Biochemist: The target is the HMA (heavy-metal-associated) domain-containing protein from a Poribacteria bacterium, or possibly one domain of it. The site is mostly helical, with adjoining loops. Our binder is a nanobody, numbered sequentially along its chain.

The target sequence is MAMLKKAKIKIDGMTCQHCVKTVTDVMMGIDGVSQVKVNLKKGEARLKFERDLLDLELLETAIVTAGFEFVSLK

The starting nanobody is DVQLVESGGGLVQPGGSLRLSCAASESISSTYVMAWYRQGPGEQRELVAVILPDGGAAYADSVKGRFTISRDNAKNMVYLLMSNLRPEDTAVYYCNRLTRSPWGQGTQVTVSS

Predicted complex (target, then binder):
């Protein structure tokens, strides 16, 4: 079984459920990401990912390109 | 095993247009976010545009209003229509998923007088 990690990303700019769908689709499209759950009210996305596959810089860039602000990663 | 093949690059004058094509293996392009990237001389590879499985698109600020990404799921193709091209758009253009996996050959776009 691959080593799965969890992270929480604070994302600004999500204002509706369409924004939630867009963020979810973008993040699920990134190689190495296996699960995404977005909390619109908190402006947070929780993800499960394979550390050796995930490119965190690509993740940040993809969120910014989609029109949202990548605030922090925990 | 190559699943993505870029084409359509060439030499074009400033202000010109080109349409790049990406031929993808069937299941990858229809189920994933697809993207165009570019790498100019001496530059790092940058994300240019993304297209979602449902056709929603987003763009880097440097190309907004000039480039259009699209997909044709029946043909398993992704396209990048580039308009009003400038010398700074000169780069090798790559099609891929959102990944750090190995890249194909790309297609060269050169914008010069």
């Amino acid at each position: 079984m691959a080593m799965l990690k969890k992270a929480k990303i604070k994302i600004d700019g999500m204002t509706c459920q369409h924004c939630v769908k867009t963020v979810t689709d973008v993040m699920m499209g990134i190689d190495g990401v296996s699960q995404v759950k977005v909390n619109l009210k908190k402006g947070e996305a929780r993800l499960k990912f394979e550390r050796d596959l995930l490119d965190l810089e690509l993740l940040e860039t993809a969120i910014v390109t989609a029109g949202f602000e990548f605030v922090s990663l925990k | 095993d190559v699943q993505l093949v870029e084409s359509g690059g060439g030499l074009v004058q400033p202000g010109g247009s080109l349409r790049l094509s990406c031929a993808a293996s069937e299941s990858i392009s229809s189920t994933y976010v697809m993207a165009w990237y570019r790498q100019g001389p001496g530059e790092q590879r940058e994300l240019v545009a993304v297209i979602l499985p449902d056709g929603g698109a987003a763009y880097a600020d440097s190309v907004k209003g000039r480039f259009t990404i699209s997909r044709d799921n029946a043909k398993n193709m992704v396209y990048l229509l580039m308009s009003n091209l400038r010398p700074e758009d000169t780069a090798v253009y790559y099609c891929n998923r959102l990944t750090r996996s190995p890249w194909g050959q790309g297609t060269q776009v050169t914008v010069s007088s």

What does the site offer?

Structural biologist: On the target, one stretch runs from His18 through Lys21, Asp25 and Gly29 to a loop bearing Ile30 and Asp31. Another runs from Asp52 through Leu58 to Ala62, Thr65 and Ala66. All the structures are computed, and every effect on binding is a judgment from a predicted interface, not a measurement. The starting nanobody, our first baseline, has no reliable pose.

Biochemist: What does Ala58Ser do in the nanobody's CDR2?

Structural biologist: Ala58 has no contacts we can assign, and the variant ranks worse. With serine the placement is still uncertain, so the structure offers no explanation.

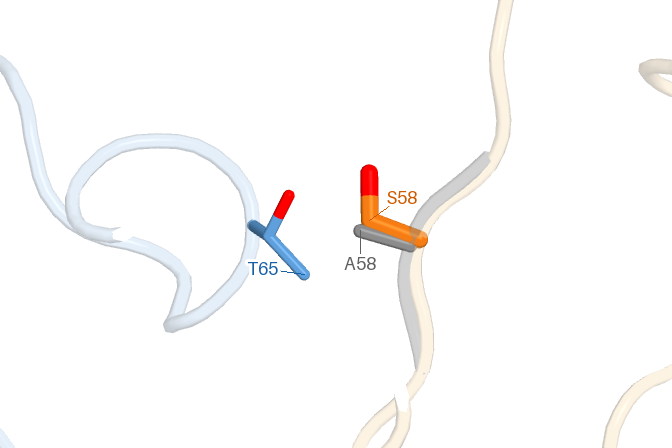
Ala58Ser near target Thr65, with the old binder laid onto the new pose; close-ups show old side chains in gray, new ones in orange and target residues in blue. Only one of the repeated predictions is pictured each time, with dashes for its possible hydrogen bonds; the text counts only contacts that most of the models share.

Biochemist: And Ala58Ser together with Gly56Asp?

Structural biologist: Neither original CDR2 residue has a known partner. This pair also ranks worse than the start. It adds a hydroxyl and a negative charge, but no dependable pose emerges.

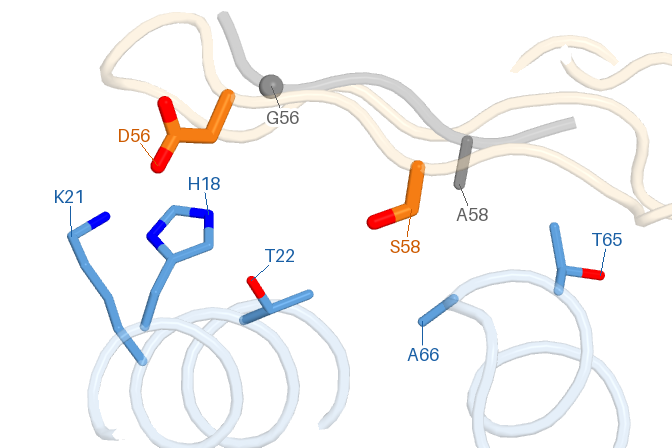
Ala58Ser and Gly56Asp with target His18, Lys21, Thr22, Thr65 and Ala66.

Biochemist: How about Asp54Gly in CDR2 with Thr99Asp in CDR3?

Structural biologist: Again, the old contacts are unknown. The variant is expected to be a weaker binder. It moves an acidic group from one loop to another and leaves the docking unresolved.

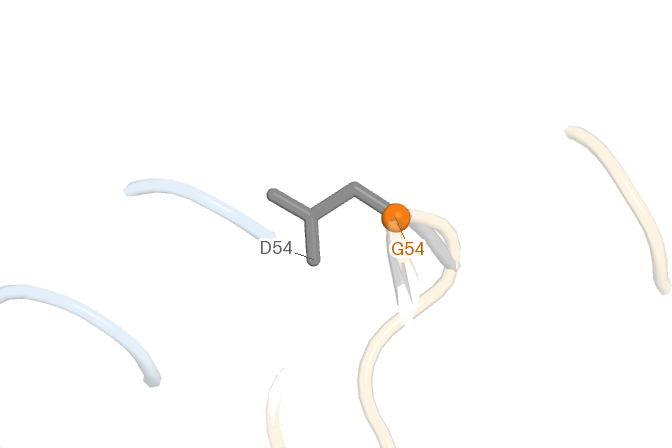
Asp54Gly, with the old binder laid onto the new pose and no target residue close enough to draw.

Biochemist: What if Asp54Ser accompanies Arg100Gln?

Structural biologist: Neither Asp54 nor CDR3's Arg100 can be placed against the target in the baseline. Making both neutral ranks worse. There is still no trustworthy pose, and their effects cannot be separated.

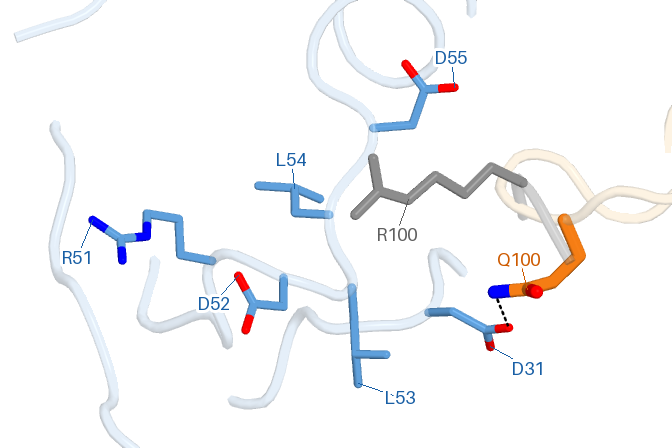
Arg100Gln beside target Asp31 and the stretch from Arg51 to Asp55.

Biochemist: And Thr99Lys alone?

Structural biologist: Thr99 has no established partner, and we expect a weaker binder with lysine there. The site has several aspartates, yet an extra positive charge does not settle the pose. The start remains the baseline.

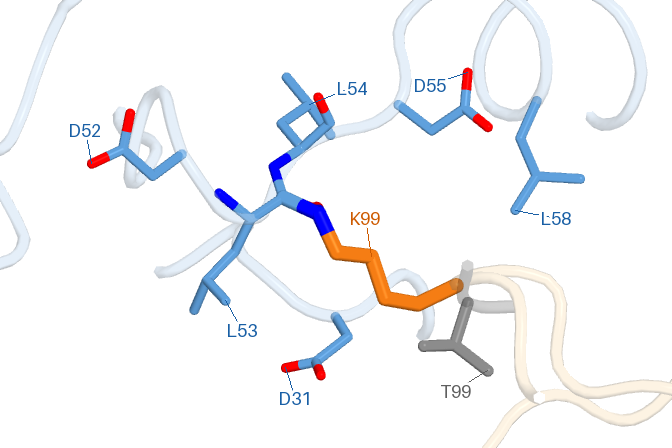
Thr99Lys with target Asp31, Asp52, Leu54, Asp55 and Leu58.

Biochemist: What about Tyr32Arg in CDR1, combined with Gly56Asp?

Structural biologist: Tyr32 and Gly56 likewise have no defined contacts. This variant ranks better and becomes the baseline. A pose now emerges, with Asp56 grazing target His18 and Arg32 making no consistent contact. Such sparse contacts do not explain the gain, and neither substitution can take sole credit.

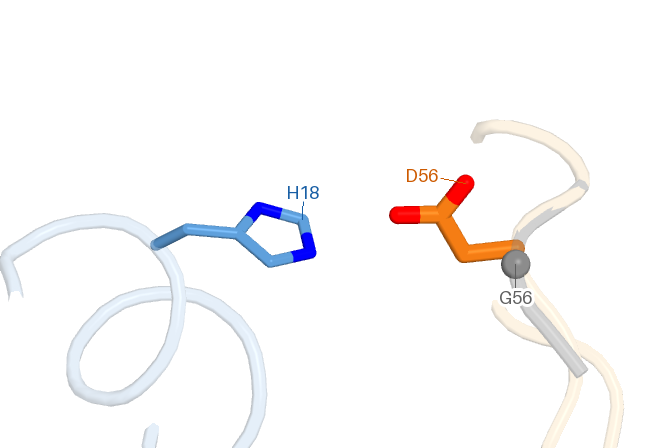
Gly56Asp near target His18.

Biochemist: On that background, what does Val50Leu do?

Structural biologist: Val50, in CDR2, has no persistent contact with the target. The variant is expected to be a stronger binder, so leucine is carried forward. It rests against target Thr65. Leucine reaches one carbon farther than valine, which probably lets it meet the threonine's methyl group while keeping the contact nonpolar.

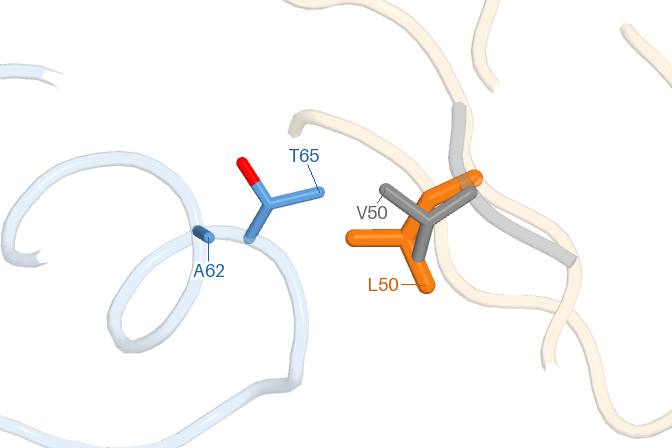
Val50Leu with target Ala62 and Thr65.

Biochemist: And Pro53Lys with Ala58Ser?

Structural biologist: In this baseline, Pro53 has no regular partner and Ala58 lies against target Thr65. The variant ranks far better, and both substitutions stay. Ser58 keeps that contact, and Lys53 finds no lasting one. The gains appear elsewhere: Arg32 settles against target Met28 and Gly29, and Arg100 hydrogen-bonds to the backbone of target Asp52.

Replacing proline may free CDR2 to seat the nanobody differently, but that is an inference. Ala58Ser alone ranks worse in the starting design, and neither substitution is isolated here.

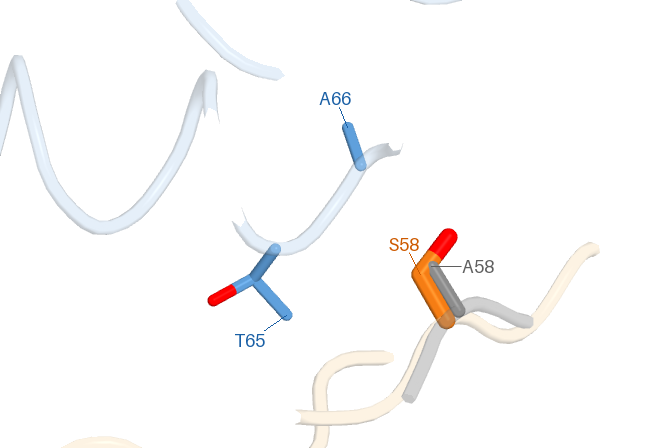
Ala58Ser with target Thr65 and Ala66.

Biochemist: What happens with Arg32Ser and Asp56Pro?

Structural biologist: Arg32 lies against target Met28 and Gly29, while Asp56 skims target His18 and Lys21. The result is expected to be a much weaker binder. Ser32 only brushes target Asp25, Met28 and Gly29, Pro56 has no stable contact, and Arg100 loses its hydrogen bond to the target's Asp52 backbone. Serine is probably too short to cover arginine's patch, and proline may distort CDR2. Either could contribute.

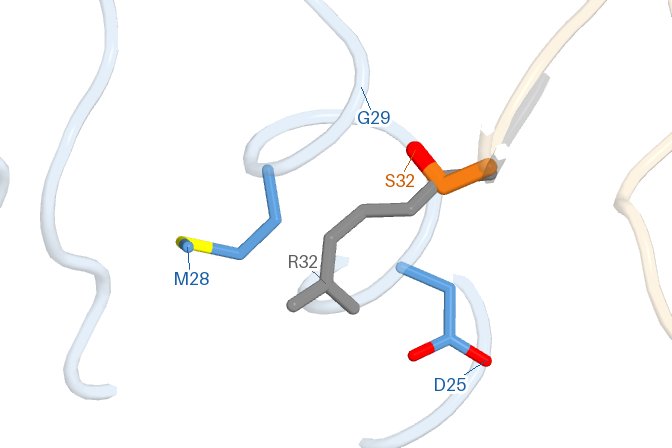
Arg32Ser with target Asp25, Met28 and Gly29.

Biochemist: How does Leu50Tyr with Tyr59Asp compare?

Structural biologist: Leu50 sits against target Thr65, which Tyr59 touches only lightly. The pair ranks worse. Tyr50 contacts target Val26, Ala62 and Thr65 and hydrogen-bonds to the backbone of Ala62 and Ala66, while Asp59 still just grazes Thr65. However, the binder's Leu47 loses its packing against Ala62 and Thr65, and its Leu98 loses target Gly29. The larger ring may gain contacts at its neighbours' expense, though Asp59 could share the blame.

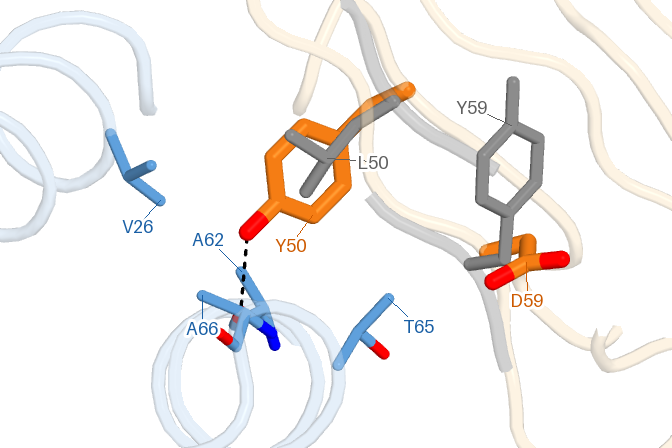
Leu50Tyr and Tyr59Asp with target Val26, Ala62, Thr65 and Ala66.

Biochemist: What about Leu52Lys with Arg100Ala?

Structural biologist: The binder's Leu52, in CDR2, rests against target Asp25, and Arg100 hydrogen-bonds to the backbone of target Asp52 and Leu54. This variant ranks far worse. Lys52 forms a salt bridge with Asp25 but comes close to the like charge of target Lys21. Ala100 merely brushes target Leu58.

The pose shifts too. Arg32 trades packing on target Met28 for backbone hydrogen bonds to Met28 and Val33, and the binder's Tyr37 meets target Thr65, but Leu47 leaves target Thr61 and Ala62. Both charge repulsion and the lost arginine are plausible causes.

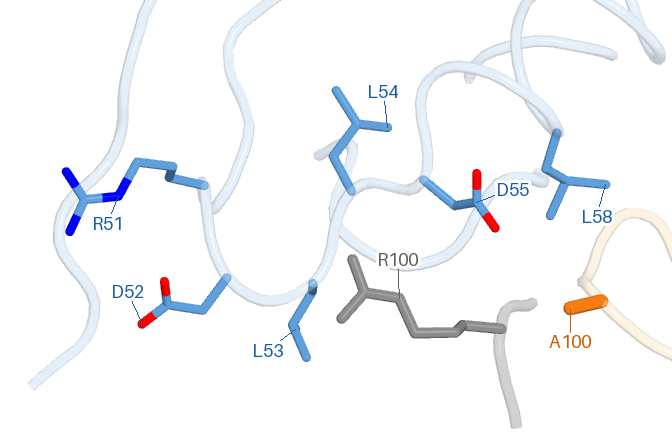
Arg100Ala with target Leu58 and the stretch from Arg51 to Asp55.

Biochemist: And Leu52Lys by itself?

Structural biologist: That changes only the leucine lying against target Asp25, and a much weaker binder is still expected. Lysine again pairs with Asp25 while approaching target Lys21. The nanobody shifts, Arg32 swaps its Met28 packing for hydrogen bonds to the target backbone, and Leu47 loses Thr61 and Ala62. So this substitution is enough to do the damage. The salt bridge apparently cannot pay for the nearby positive charge and the lost packing.

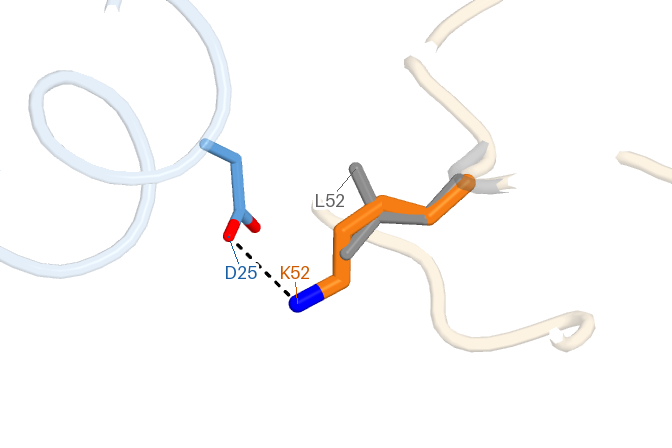
Leu52Lys near target Asp25, with the old binder laid onto the new pose.

Biochemist: What if Arg32Ser is paired with the reversion Ser58Ala?

Structural biologist: Arg32 covers target Met28 and Gly29, and Ser58 touches target Thr65. The combination ranks worse. Ala58 keeps the Thr65 contact, whereas Ser32 again only skims the target. That points toward the missing arginine, although the serine hydroxyl at 58 could matter too. The drop is smaller than with Arg32Ser and Asp56Pro, suggesting that proline adds a cost of its own.

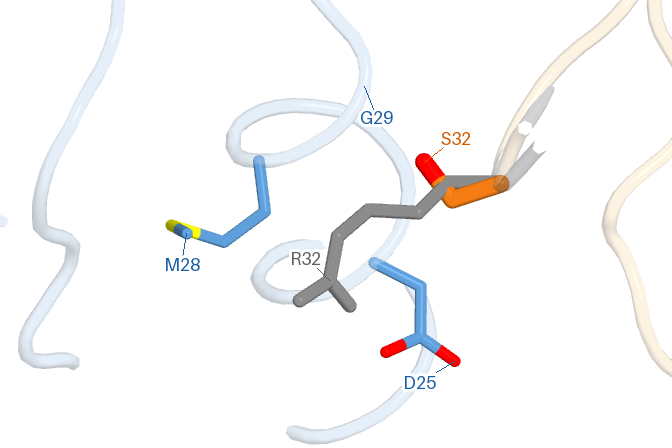
Arg32Ser beside target Asp25, Met28 and Gly29.

Biochemist: How does Leu52Lys fare with Arg100Glu?

Structural biologist: These replace the leucine against target Asp25 and the arginine bonded to the target's Asp52 and Leu54 backbone. The variant is expected to be a far weaker binder. Lys52 again sits between attraction to Asp25 and repulsion from target Lys21, and the pose shifts with the same packing losses. Glu100 lies against target Leu58, but a carboxylate cannot donate hydrogen bonds as arginine does. Since Leu52Lys is so costly alone, the glutamate's share is unclear.

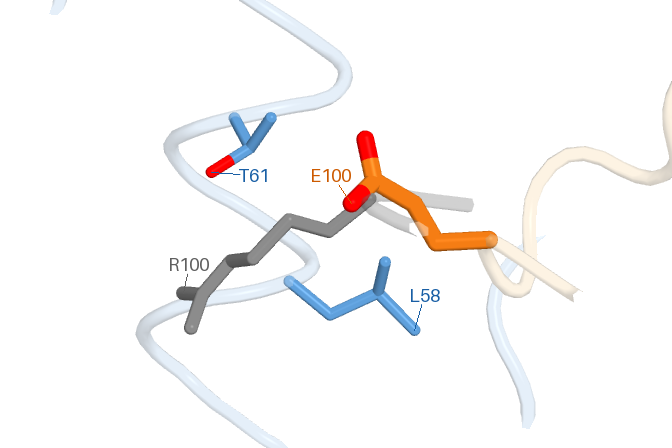
Arg100Glu with target Leu58 and Thr61, with the old binder laid onto the new pose.

Biochemist: And Leu52Tyr with Arg97His?

Structural biologist: Leu52 contacts target Asp25, and Arg97, in CDR3, forms a salt bridge with target Asp31. The variant ranks far worse, and it can no longer be placed reliably. Histidine is shorter and mostly neutral, so it would struggle to keep the salt bridge, while tyrosine may be too bulky at 52. Neither explanation is tested separately.

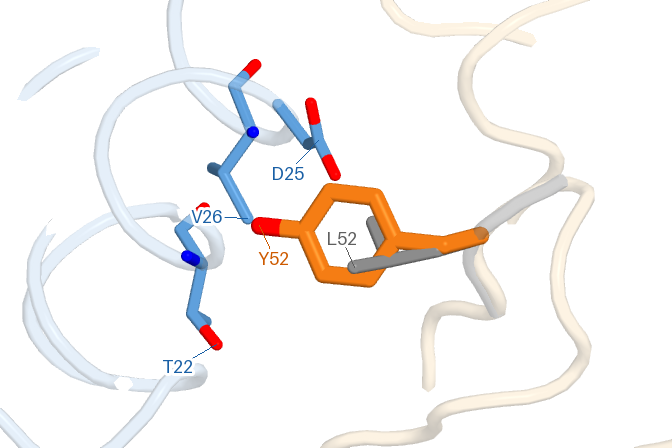
Leu52Tyr with target Thr22, Asp25 and Val26, with the variant laid onto the earlier design's pose.

Biochemist: What about Leu50Gln with Leu98Ile?

Structural biologist: Leu50 meets target Thr65. Leu98, in CDR3, nestles against target Gly29, Ile30 and Leu58, and its backbone hydrogen-bonds to that of target Asp31. Here we expect a much weaker binder, and the pose becomes uncertain. Glutamine brings a polar amide to a largely nonpolar contact, and isoleucine branches closer to the backbone than leucine. Either could spoil the fit.

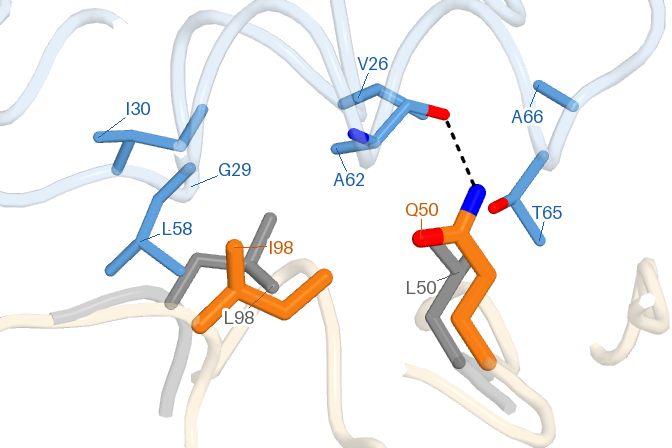
Leu98Ile and Leu50Gln with target Val26, Gly29, Ile30, Leu58, Ala62 and Thr65.

Biochemist: And Leu98Val alone?

Structural biologist: It replaces that same leucine, lodged among target Gly29, Ile30 and Leu58. The variant ranks far worse and has no dependable pose, so being hydrophobic is not enough. Valine is shorter and, like isoleucine, branches at the beta carbon. Leucine's shape probably lets it fill this patch while its backbone pairs with target Asp31.

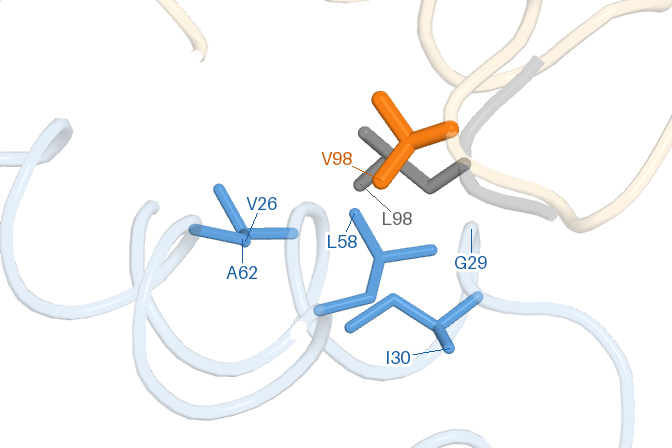
Leu98Val with target Val26, Gly29, Ile30, Leu58 and Ala62.

Biochemist: Which design comes out best overall?

Structural biologist: The baseline carrying Tyr32Arg, Val50Leu, Pro53Lys, Gly56Asp and Ala58Ser. It ranks far better than the start and has a confidently predicted interface.

Its sequence is DVQLVESGGGLVQPGGSLRLSCAASESISSTRVMAWYRQGPGEQRELVALILKDGDASYADSVKGRFTISRDNAKNMVYLLMSNLRPEDTAVYYCNRLTRSPWGQGTQVTVSS

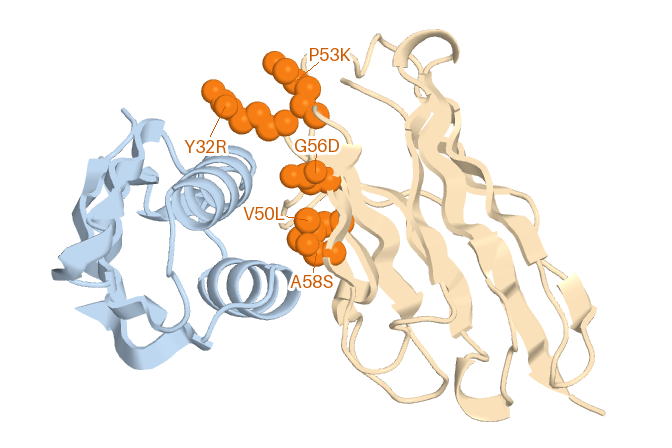
The whole final complex, with the target in pale blue, the binder in pale orange and the side chains that differ from the start as orange spheres.

Biochemist: So what does this target want from a binder?

Structural biologist: The predictions favor nonpolar packing bordered by polar contacts. In CDR3, they favor leucine at 98 against target Gly29, Ile30 and Leu58. Beside it, Arg97 forms a salt bridge with target Asp31, Thr99 hydrogen-bonds to that same aspartate, and Arg100 donates hydrogen bonds to the target's Asp52 and Leu54 backbone, though these three are not tested singly in this pose.

The target's Thr61, Ala62 and Thr65 surface is covered by framework Leu47, with Leu50 and a small residue at 58 meeting Thr65. A long arginine at 32 appears to suit target Met28 and Gly29. Leucine is favored at 52 against target Asp25, while the binder's Asp54 pairs with target Lys21 despite lying near Asp25 itself. Lys53 and Asp56 belong to favorable pairs but make little or no direct contact.

The clearest things to avoid are lysine at 52 and valine at 98. Serine at 32, proline at 56, tyrosine or glutamine at 50, tyrosine at 52, histidine at 97 and isoleucine at 98 are suspect, but only from combinations. In these predictions, a new salt bridge or hydrogen bond does not pay when it comes with the loss of the surrounding leucine packing.